The target is a tyrosinase copper-binding domain-containing protein from Burkholderia.

Target sequence: MPAEILDPLFIRYHLALDFLRAGSTDASHVVTLAEVLIVSCALSDLGSGDLSPEGVAAIEGALLECHENGTRTGSWVLSGEGYGVLCALLELHESQLRAAPLHLVMKANKELLRRQCSAPHCAIGKAA

Starting minibinder sequence: SSRIDRRRLGGLDYGMALRILQMLEIAALSAIEEAKAMPPSGKRSRILRELNEVLAAIRRAIEKVRRGEATIDELRRATMAFYERLLEIFGRM

The predicted pose of the binder on its target:
């Protein structure tokens, strides 16, 4: 996709990351970046970009640690290391969206929606 | 056990619906630019018309989300419909 079309999206992603560097008052920016990771993983699985299992684990760990600390303290803040791995994710994701065919972008975006529609709380509510 | 609270992070809510719709808008805009590069034809004209119709519908959905005027179920159905419609159009490009 052309850079001019992507720029507004990535401005929003970078603002979300900056809020998490400074300390956010809610989880909304962690959710934004978790969704970026899901779509980036799906694009990598389809052959667009290279997101290693180690890279995924580092990003997931940073987001989970940020969310757990935020839930406990009321401040959602990334560590310096967490900020660094999320910056690398945004660089990769922008490269993926610039290079990938539109049908692969749409297929990867559908994976985000599919994960939400399969939310386990319906099943967990029965098992409790 | 520290699991991500799906009500706070994961459920389809207005914030997530807005982000999905914005990705669909960007995909539609990119597809319009690709369709403009097609040789002039009746097929090109139909594709551009259909893409602009879908783009307008996506933008109306974004405005409904911003106003808080849509239910989560309406947004889930709309996003799936936009996805399917765009893939149908892309398959003819």
């Amino acid at each position: 996709m052309p850079a001019e079309i992507l720029d507004p999206l990535f401005i929003r992603y970078h603002l979300a990351l900056d809020f998490l560097r400074a300390g956010s008052t809610d989880a909304s920016h962690v959710v934004t970046l978790a969704e970026v990771l899901i779509v980036s993983c799906a694009l990598s699985d389809l052959g667009s970009g290279d997101l290693s299992p180690e890279g995924v684990a580092a990003i997931e760990g940073a987001l989970l640690e940020c969310h757990e600390n935020g839930t406990r303290t009321g401040s959602w803040v990334l560590s310096g290391e967490g900020y660094g791995v999320l910056c690398a994710l945004l660089e990769l994701h922008e490269s993926q969206l610039r290079a990938a065919p539109l049908h692969l972008v749409m297929k990867a975006n559908k994976e985000l929606l599919r994960r939400q529609c399969s939310a386990p709380h319906c099943a967990i509510g029965k098992a409790a | 056990s520290s699991r991500i609270d799906r009500r706070r992070l994961g459920g389809l809510d207005y914030g997530m619906a807005l982000r999905i719709l914005q990705m669909l808008e960007i995909a539609a805009l990119s597809a319009i630019e690709e369709a403009k590069a097609m040789p002039p034809s009746g097929k090109r004209s139909r594709i551009l018309r259909e893409l602009n119709e879908v783009l307008a519908a996506i933008r109306r959905a974004i405005e409904k989300v911003r106003r808080g005027e849509a239910t989560i179920d309406e947004l889930r159905r709309a996003t799936m419909a936009f996805y399917e419609r765009l893939l149908e159009i892309f398959g003819r490009m």

All the structures and binding effects we discuss are computed predictions, not laboratory measurements.

## Mutant 1: R19K and Y83A

With the starting binder as our baseline, we begin with R19K and Y83A, which give a predicted loss. In binder helix 1, R19 forms a salt bridge with target E35 and a hydrogen bond to target T32, while lysine finds no steady partner. In helix 3, Y83 lies against target M106, K107 and K110 and hydrogen-bonds to the M106 backbone, while alanine only grazes M106. The pose shifts, and either swap could be responsible.

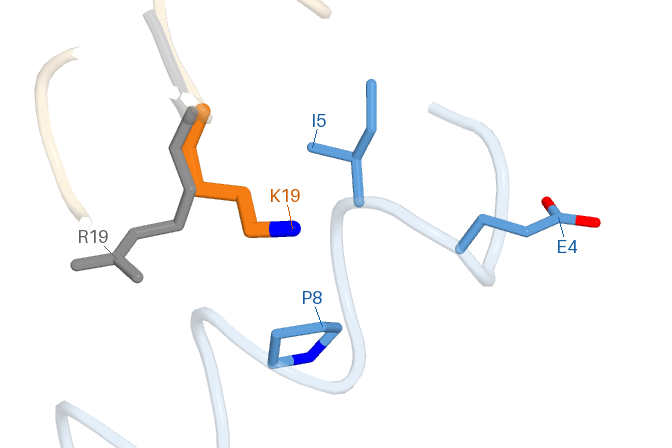
R19K near target E4, I5 and P8, with the old binder overlaid on the new pose, the old side chain gray, the new one orange and target residues blue. Each close-up shows one of several predicted models, with close polar atoms joined by dashes; the text follows the consensus of the predictions, so the two can differ.

## Mutant 2: I4R and S30I

With I4R and S30I, computed binding goes down. The binder's I4, in a loop, only brushes target L64, and its S30, in helix 1, rests against target M1 and L102. A branched isoleucine might crowd that spot, but the mutant cannot be placed reliably, and we cannot separate the swaps.

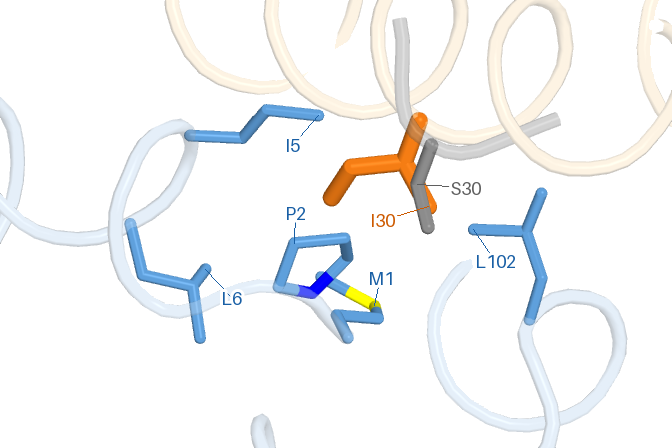
S30I with target M1, P2, I5, L6 and L102.

## Mutant 3: I26T

The single swap I26T brings a large predicted loss. From helix 1, isoleucine meets a hydrophobic patch made of target M1, I5 and L9. Threonine is smaller and carries a hydroxyl, which probably suits that oily surface poorly, although the mutant has no dependable pose to confirm it.

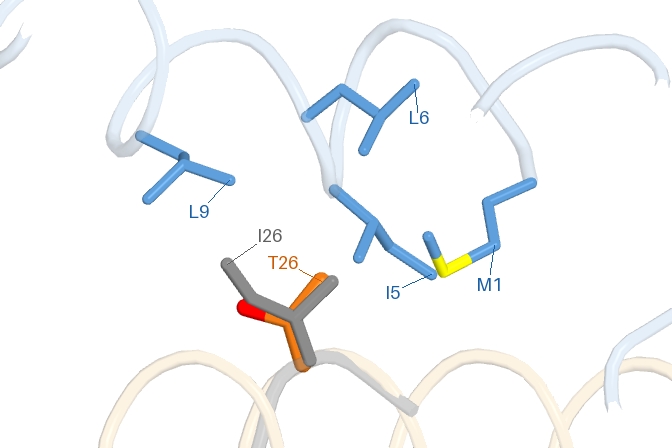
I26T overlaid on the earlier design's pose, with target M1, I5, L6 and L9.

## Mutant 4: R19K and Y83I

Pairing R19K with Y83I is predicted to be tolerated, and the baseline stays. In a shifted pose, binder K19 sits against target L9 and Y13 instead of T32 and E35. Binder I83 lacks tyrosine's hydrogen bond but covers target M106, N109 and K110. Only position 83 distinguishes this from the first mutant, so hydrophobic bulk there seems useful.

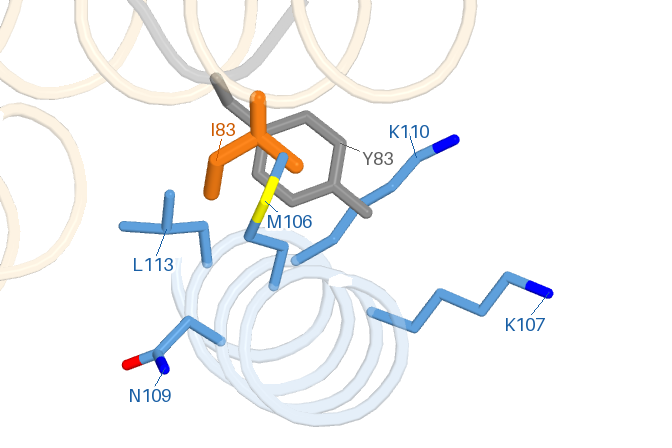
Y83I among target M106, K107, N109, K110 and L113.

## Mutant 5: R19I

On its own, R19I is predicted to diminish binding, and no trustworthy pose emerges. Isoleucine can supply neither the salt bridge to target E35 nor the hydrogen bond to target T32. Since lysine is tolerated alongside Y83I without those bonds, a long, positively charged side chain may matter more than any particular pairing.

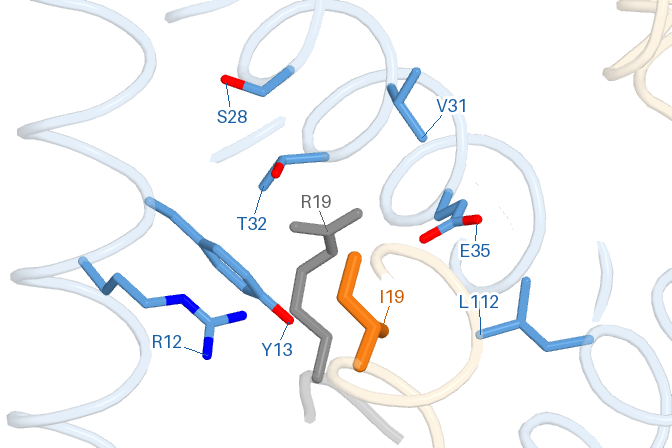
R19I with target R12, Y13, S28, V31, T32, E35 and L112.

## Mutant 6: G10N

G10N leaves computed binding about where it is, so we keep glycine. Neither residue holds a steady contact with the target from this loop position. Elsewhere, binder L12 reaches target V31 and binder Y83 reaches target L113, without evident benefit.

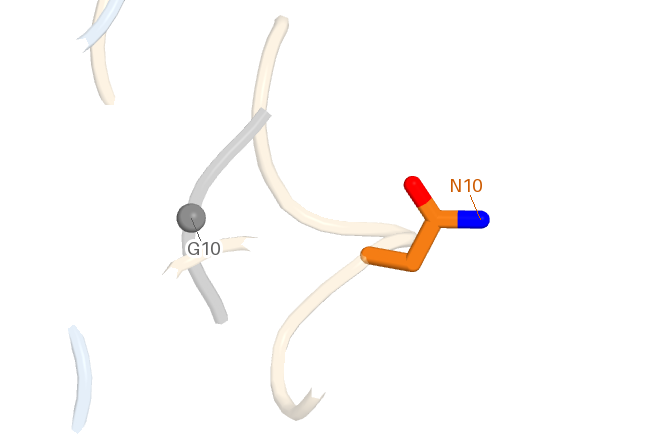
G10N, with the old binder overlaid on the new pose and no target residue near enough to draw.

## Mutant 7: G11N and I20F

Together, G11N and I20F are predicted to be severely damaging. Binder G11 has no steady target contact, whereas I20, in helix 1, nestles against target L112 and L113. The phenyl ring may be too big, or the loop may need glycine's flexibility. With the mutant's placement uncertain, both remain guesses.

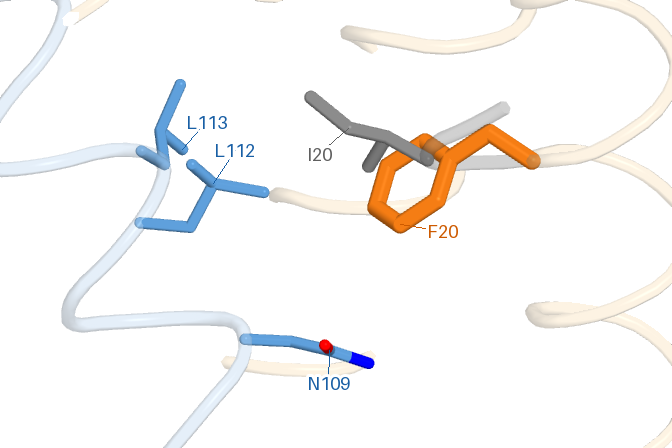
I20F beside target N109, L112 and L113.

## Mutant 8: F90H

F90H brings a large predicted gain and becomes our baseline. In helix 3, histidine touches target L102 and M106, just as phenylalanine does, but the pose shifts. Binder I4 picks up target L37, binder M16 picks up target L112, and binder A27 replaces L24 against target M106. The smaller, more polar ring may let the binder settle differently, though its own contacts do not explain the gain.

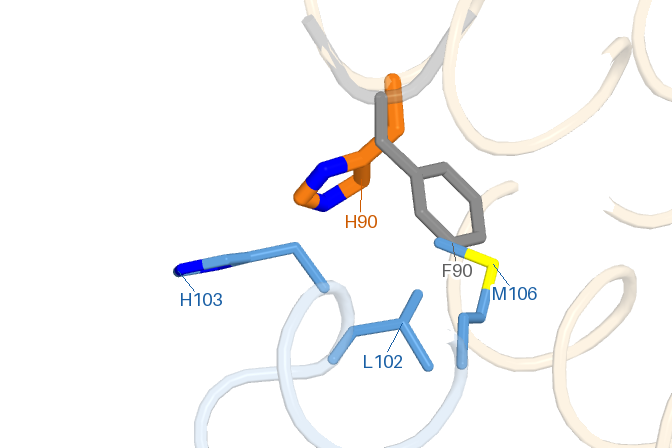
F90H next to target L102, H103 and M106.

## Mutant 9: S1R and M16L

Adding S1R and M16L to the H90 baseline sends computed binding down. The binder's first residue only skims the target either way. In helix 1, M16 lies against target E35, L112 and Q116, while leucine makes only glancing contacts. As the pose moves, binder I26 also loses target I5 and L9. Methionine's flexible reach may fit better, but we cannot exclude an effect of S1R.

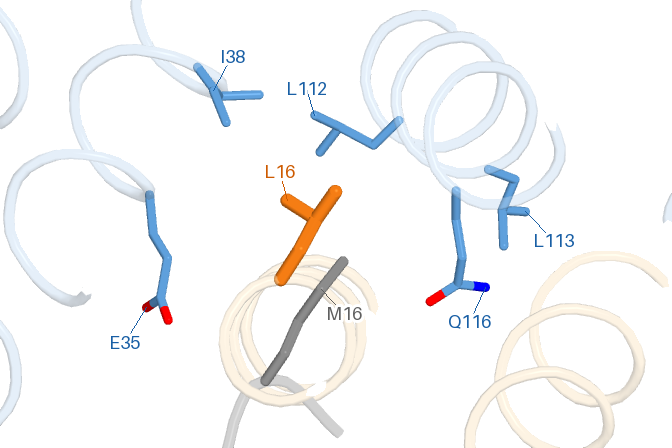
M16L with target E35, I38, L112, L113 and Q116.

## Mutant 10: M16H and R76L

Next come M16H and R76L, which are predicted to diminish binding sharply. Binder H16 gains a hydrogen bond to target E35 but lacks methionine's contact with target L112. In helix 3, position 76 trades target C117 for I124. The shifted pose also separates binder Y83 from target N109 and binder L87 from target H103. The new hydrogen bond apparently cannot offset the wider rearrangement.

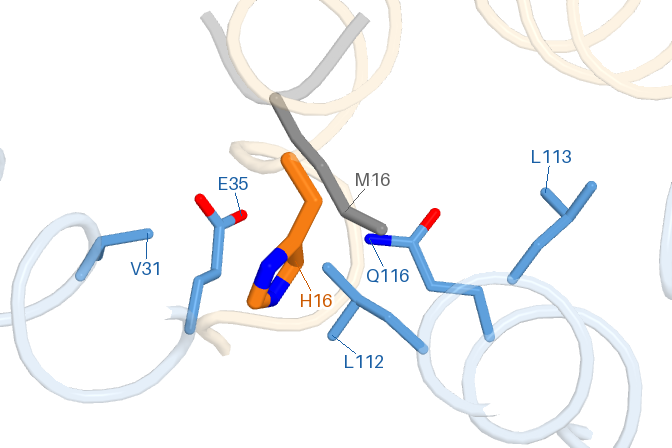
M16H with target V31, E35, L112, L113 and Q116.

## Mutant 11: R8P and L12V

The loop swaps R8P and L12V produce a large predicted loss. Binder R8 leans on target C122, and proline gives that up, while position 12 has only faint contacts before and after. Binder I4 also loses target L37 and E60, including a backbone hydrogen bond to the latter. Both new residues restrict the backbone, so either might bend the loop away from its partners.

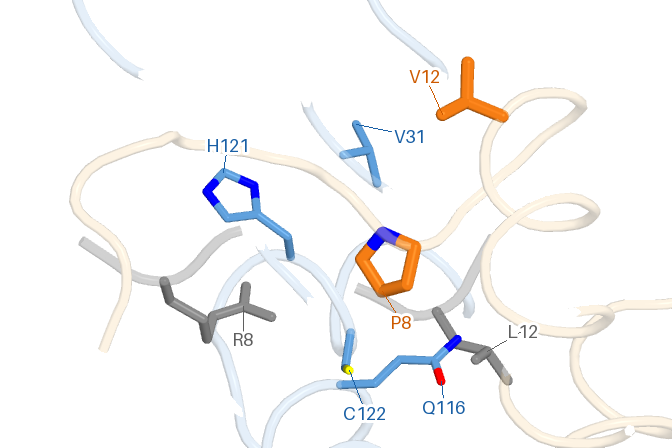
R8P and L12V, with the old binder overlaid on the new pose, near target V31, Q116, H121 and C122.

## Mutant 12: Q22H and L87E

For Q22H with L87E, the prediction is essentially no change, and neither is carried forward. In helix 1, position 22 moves from target R12 to target L9. In helix 3, glutamate keeps leucine's contact with target M106 but drops H103. Other contacts come and go as the pose shifts, perhaps balancing out.

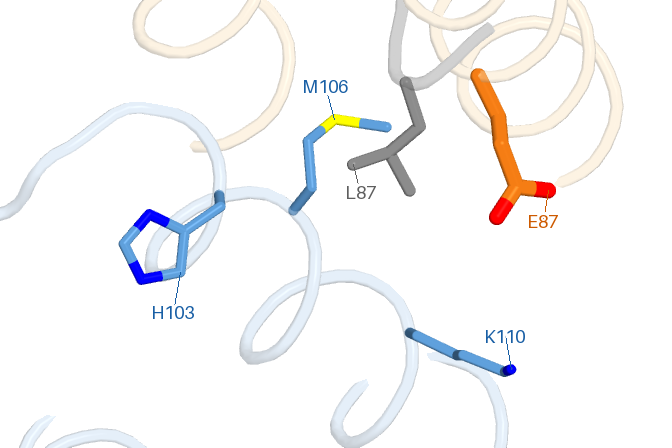
L87E beside target H103, M106 and K110.

## Mutant 13: I4R and G11T

When we combine I4R and G11T, computed binding goes down steeply. In this baseline, binder I4 rests on target L37 and E60, with a backbone hydrogen bond to E60, and arginine keeps none of this. Position 11 loses its light touch on target Q116. Losing a hydrophobic loop anchor is a plausible cause, though replacing glycine could also hurt.

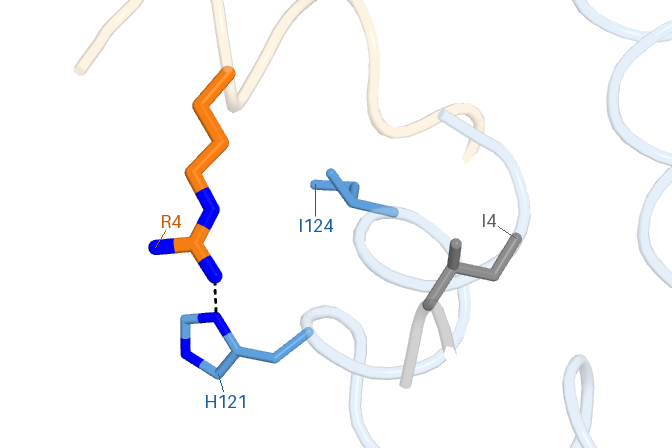
I4R, with the old binder overlaid on the new pose, near target H121 and I124.

## Mutant 14: A27I and E84D

A27I and E84D are predicted to boost binding, and both join H90 in the baseline. In helix 1, alanine reaches only target M106, whereas isoleucine spans L102, V105 and M106. In helix 3, glutamate hardly meets target K110, but the shorter aspartate forms a salt bridge with it. Fuller packing, better charge pairing or both may outweigh the lost contact between binder I20 and target L113.

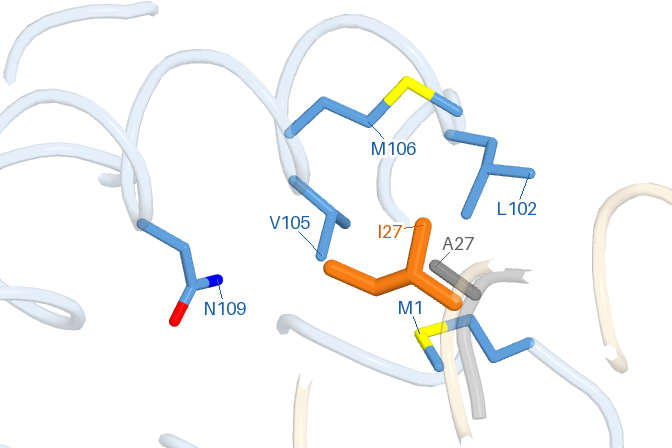
A27I among target M1, L102, V105, M106 and N109.

## Mutant 15: E34W

On this baseline, E34W is predicted to be damaging. Glutamate in helix 1 lies against target L102, but tryptophan finds no lasting contact. The pose shifts, and binder L9 loses target I124. The large ring seemingly cannot make use of this hydrophobic neighbor.

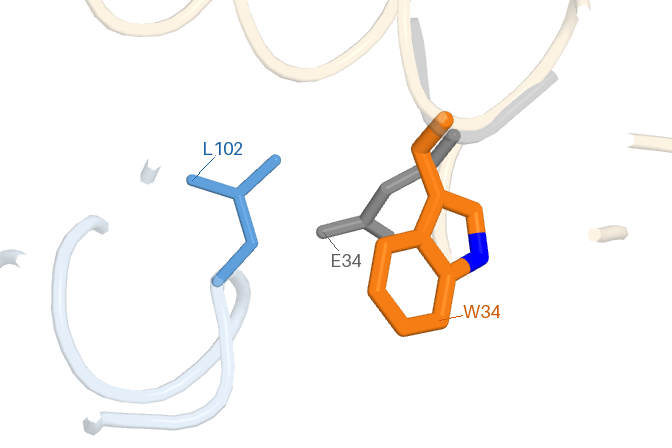
E34W with target L102.

## Mutant 16: I26V

I26V is predicted to be neutral, so isoleucine stays. Valine keeps target M1 and I5 but falls short of target L9, and the binder's own L9 loses target I124. Recall that threonine, nearly the same shape as valine, gives a large predicted loss on the starting baseline. That suggests hydrophobic character matters more here than exact size.

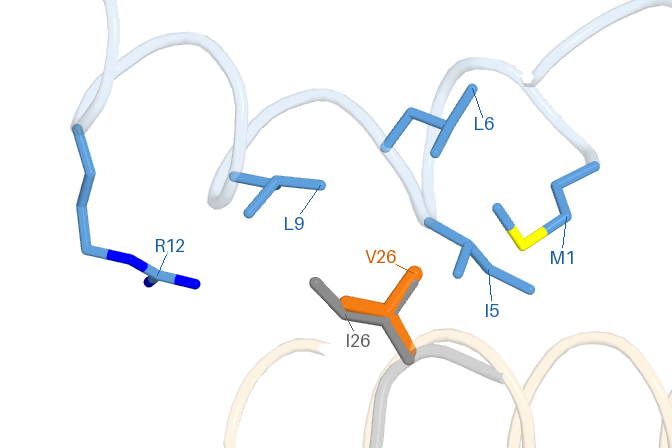
I26V with target M1, I5, L6, L9 and R12.

## What the predictions favor

Our best design overall is mutant 14, which carries A27I, E84D and F90H and shows a large predicted gain over the start.

Final sequence: SSRIDRRRLGGLDYGMALRILQMLEIIALSAIEEAKAMPPSGKRSRILRELNEVLAAIRRAIEKVRRGEATIDELRRATMAFYDRLLEIHGRM

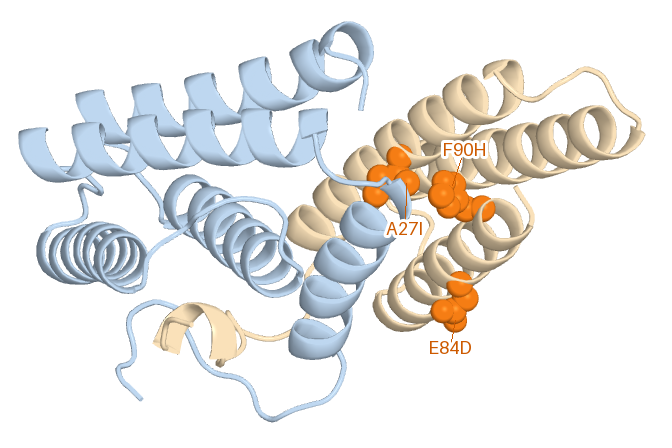
The final complex, with the target pale blue, the binder pale orange and side chains that differ from the start as orange spheres.

So what does this target want? In the confidently modelled final complex, binder helices 1 and 3 cover a largely hydrophobic surface. The predictions favor isoleucine or valine at binder position 26, facing target M1 and I5, and a substantial side chain at 83, facing target M106 and K110. Histidine at 90, beside target L102 and M106, is the clearest single predicted gain. Isoleucine at 27 on that same patch and aspartate at 84 opposite target K110 are favored as a pair.

Around that core, the predictions support a positive residue at binder position 19 and keeping M16, I20 and R76. They also favor preserving the binder's loop, where I4 meets target E60, L63 and L64, and binder L9 pairs its backbone with target C122. Binder positions 10, 22 and 87 appear more forgiving.

The single swaps to avoid are polar threonine at 26, isoleucine at 19 and tryptophan at 34. With less certainty, because the evidence comes from paired swaps, the predictions also discourage extra bulk at 20 or 30, arginine at 4, proline at 8 and replacing the glycine at 11.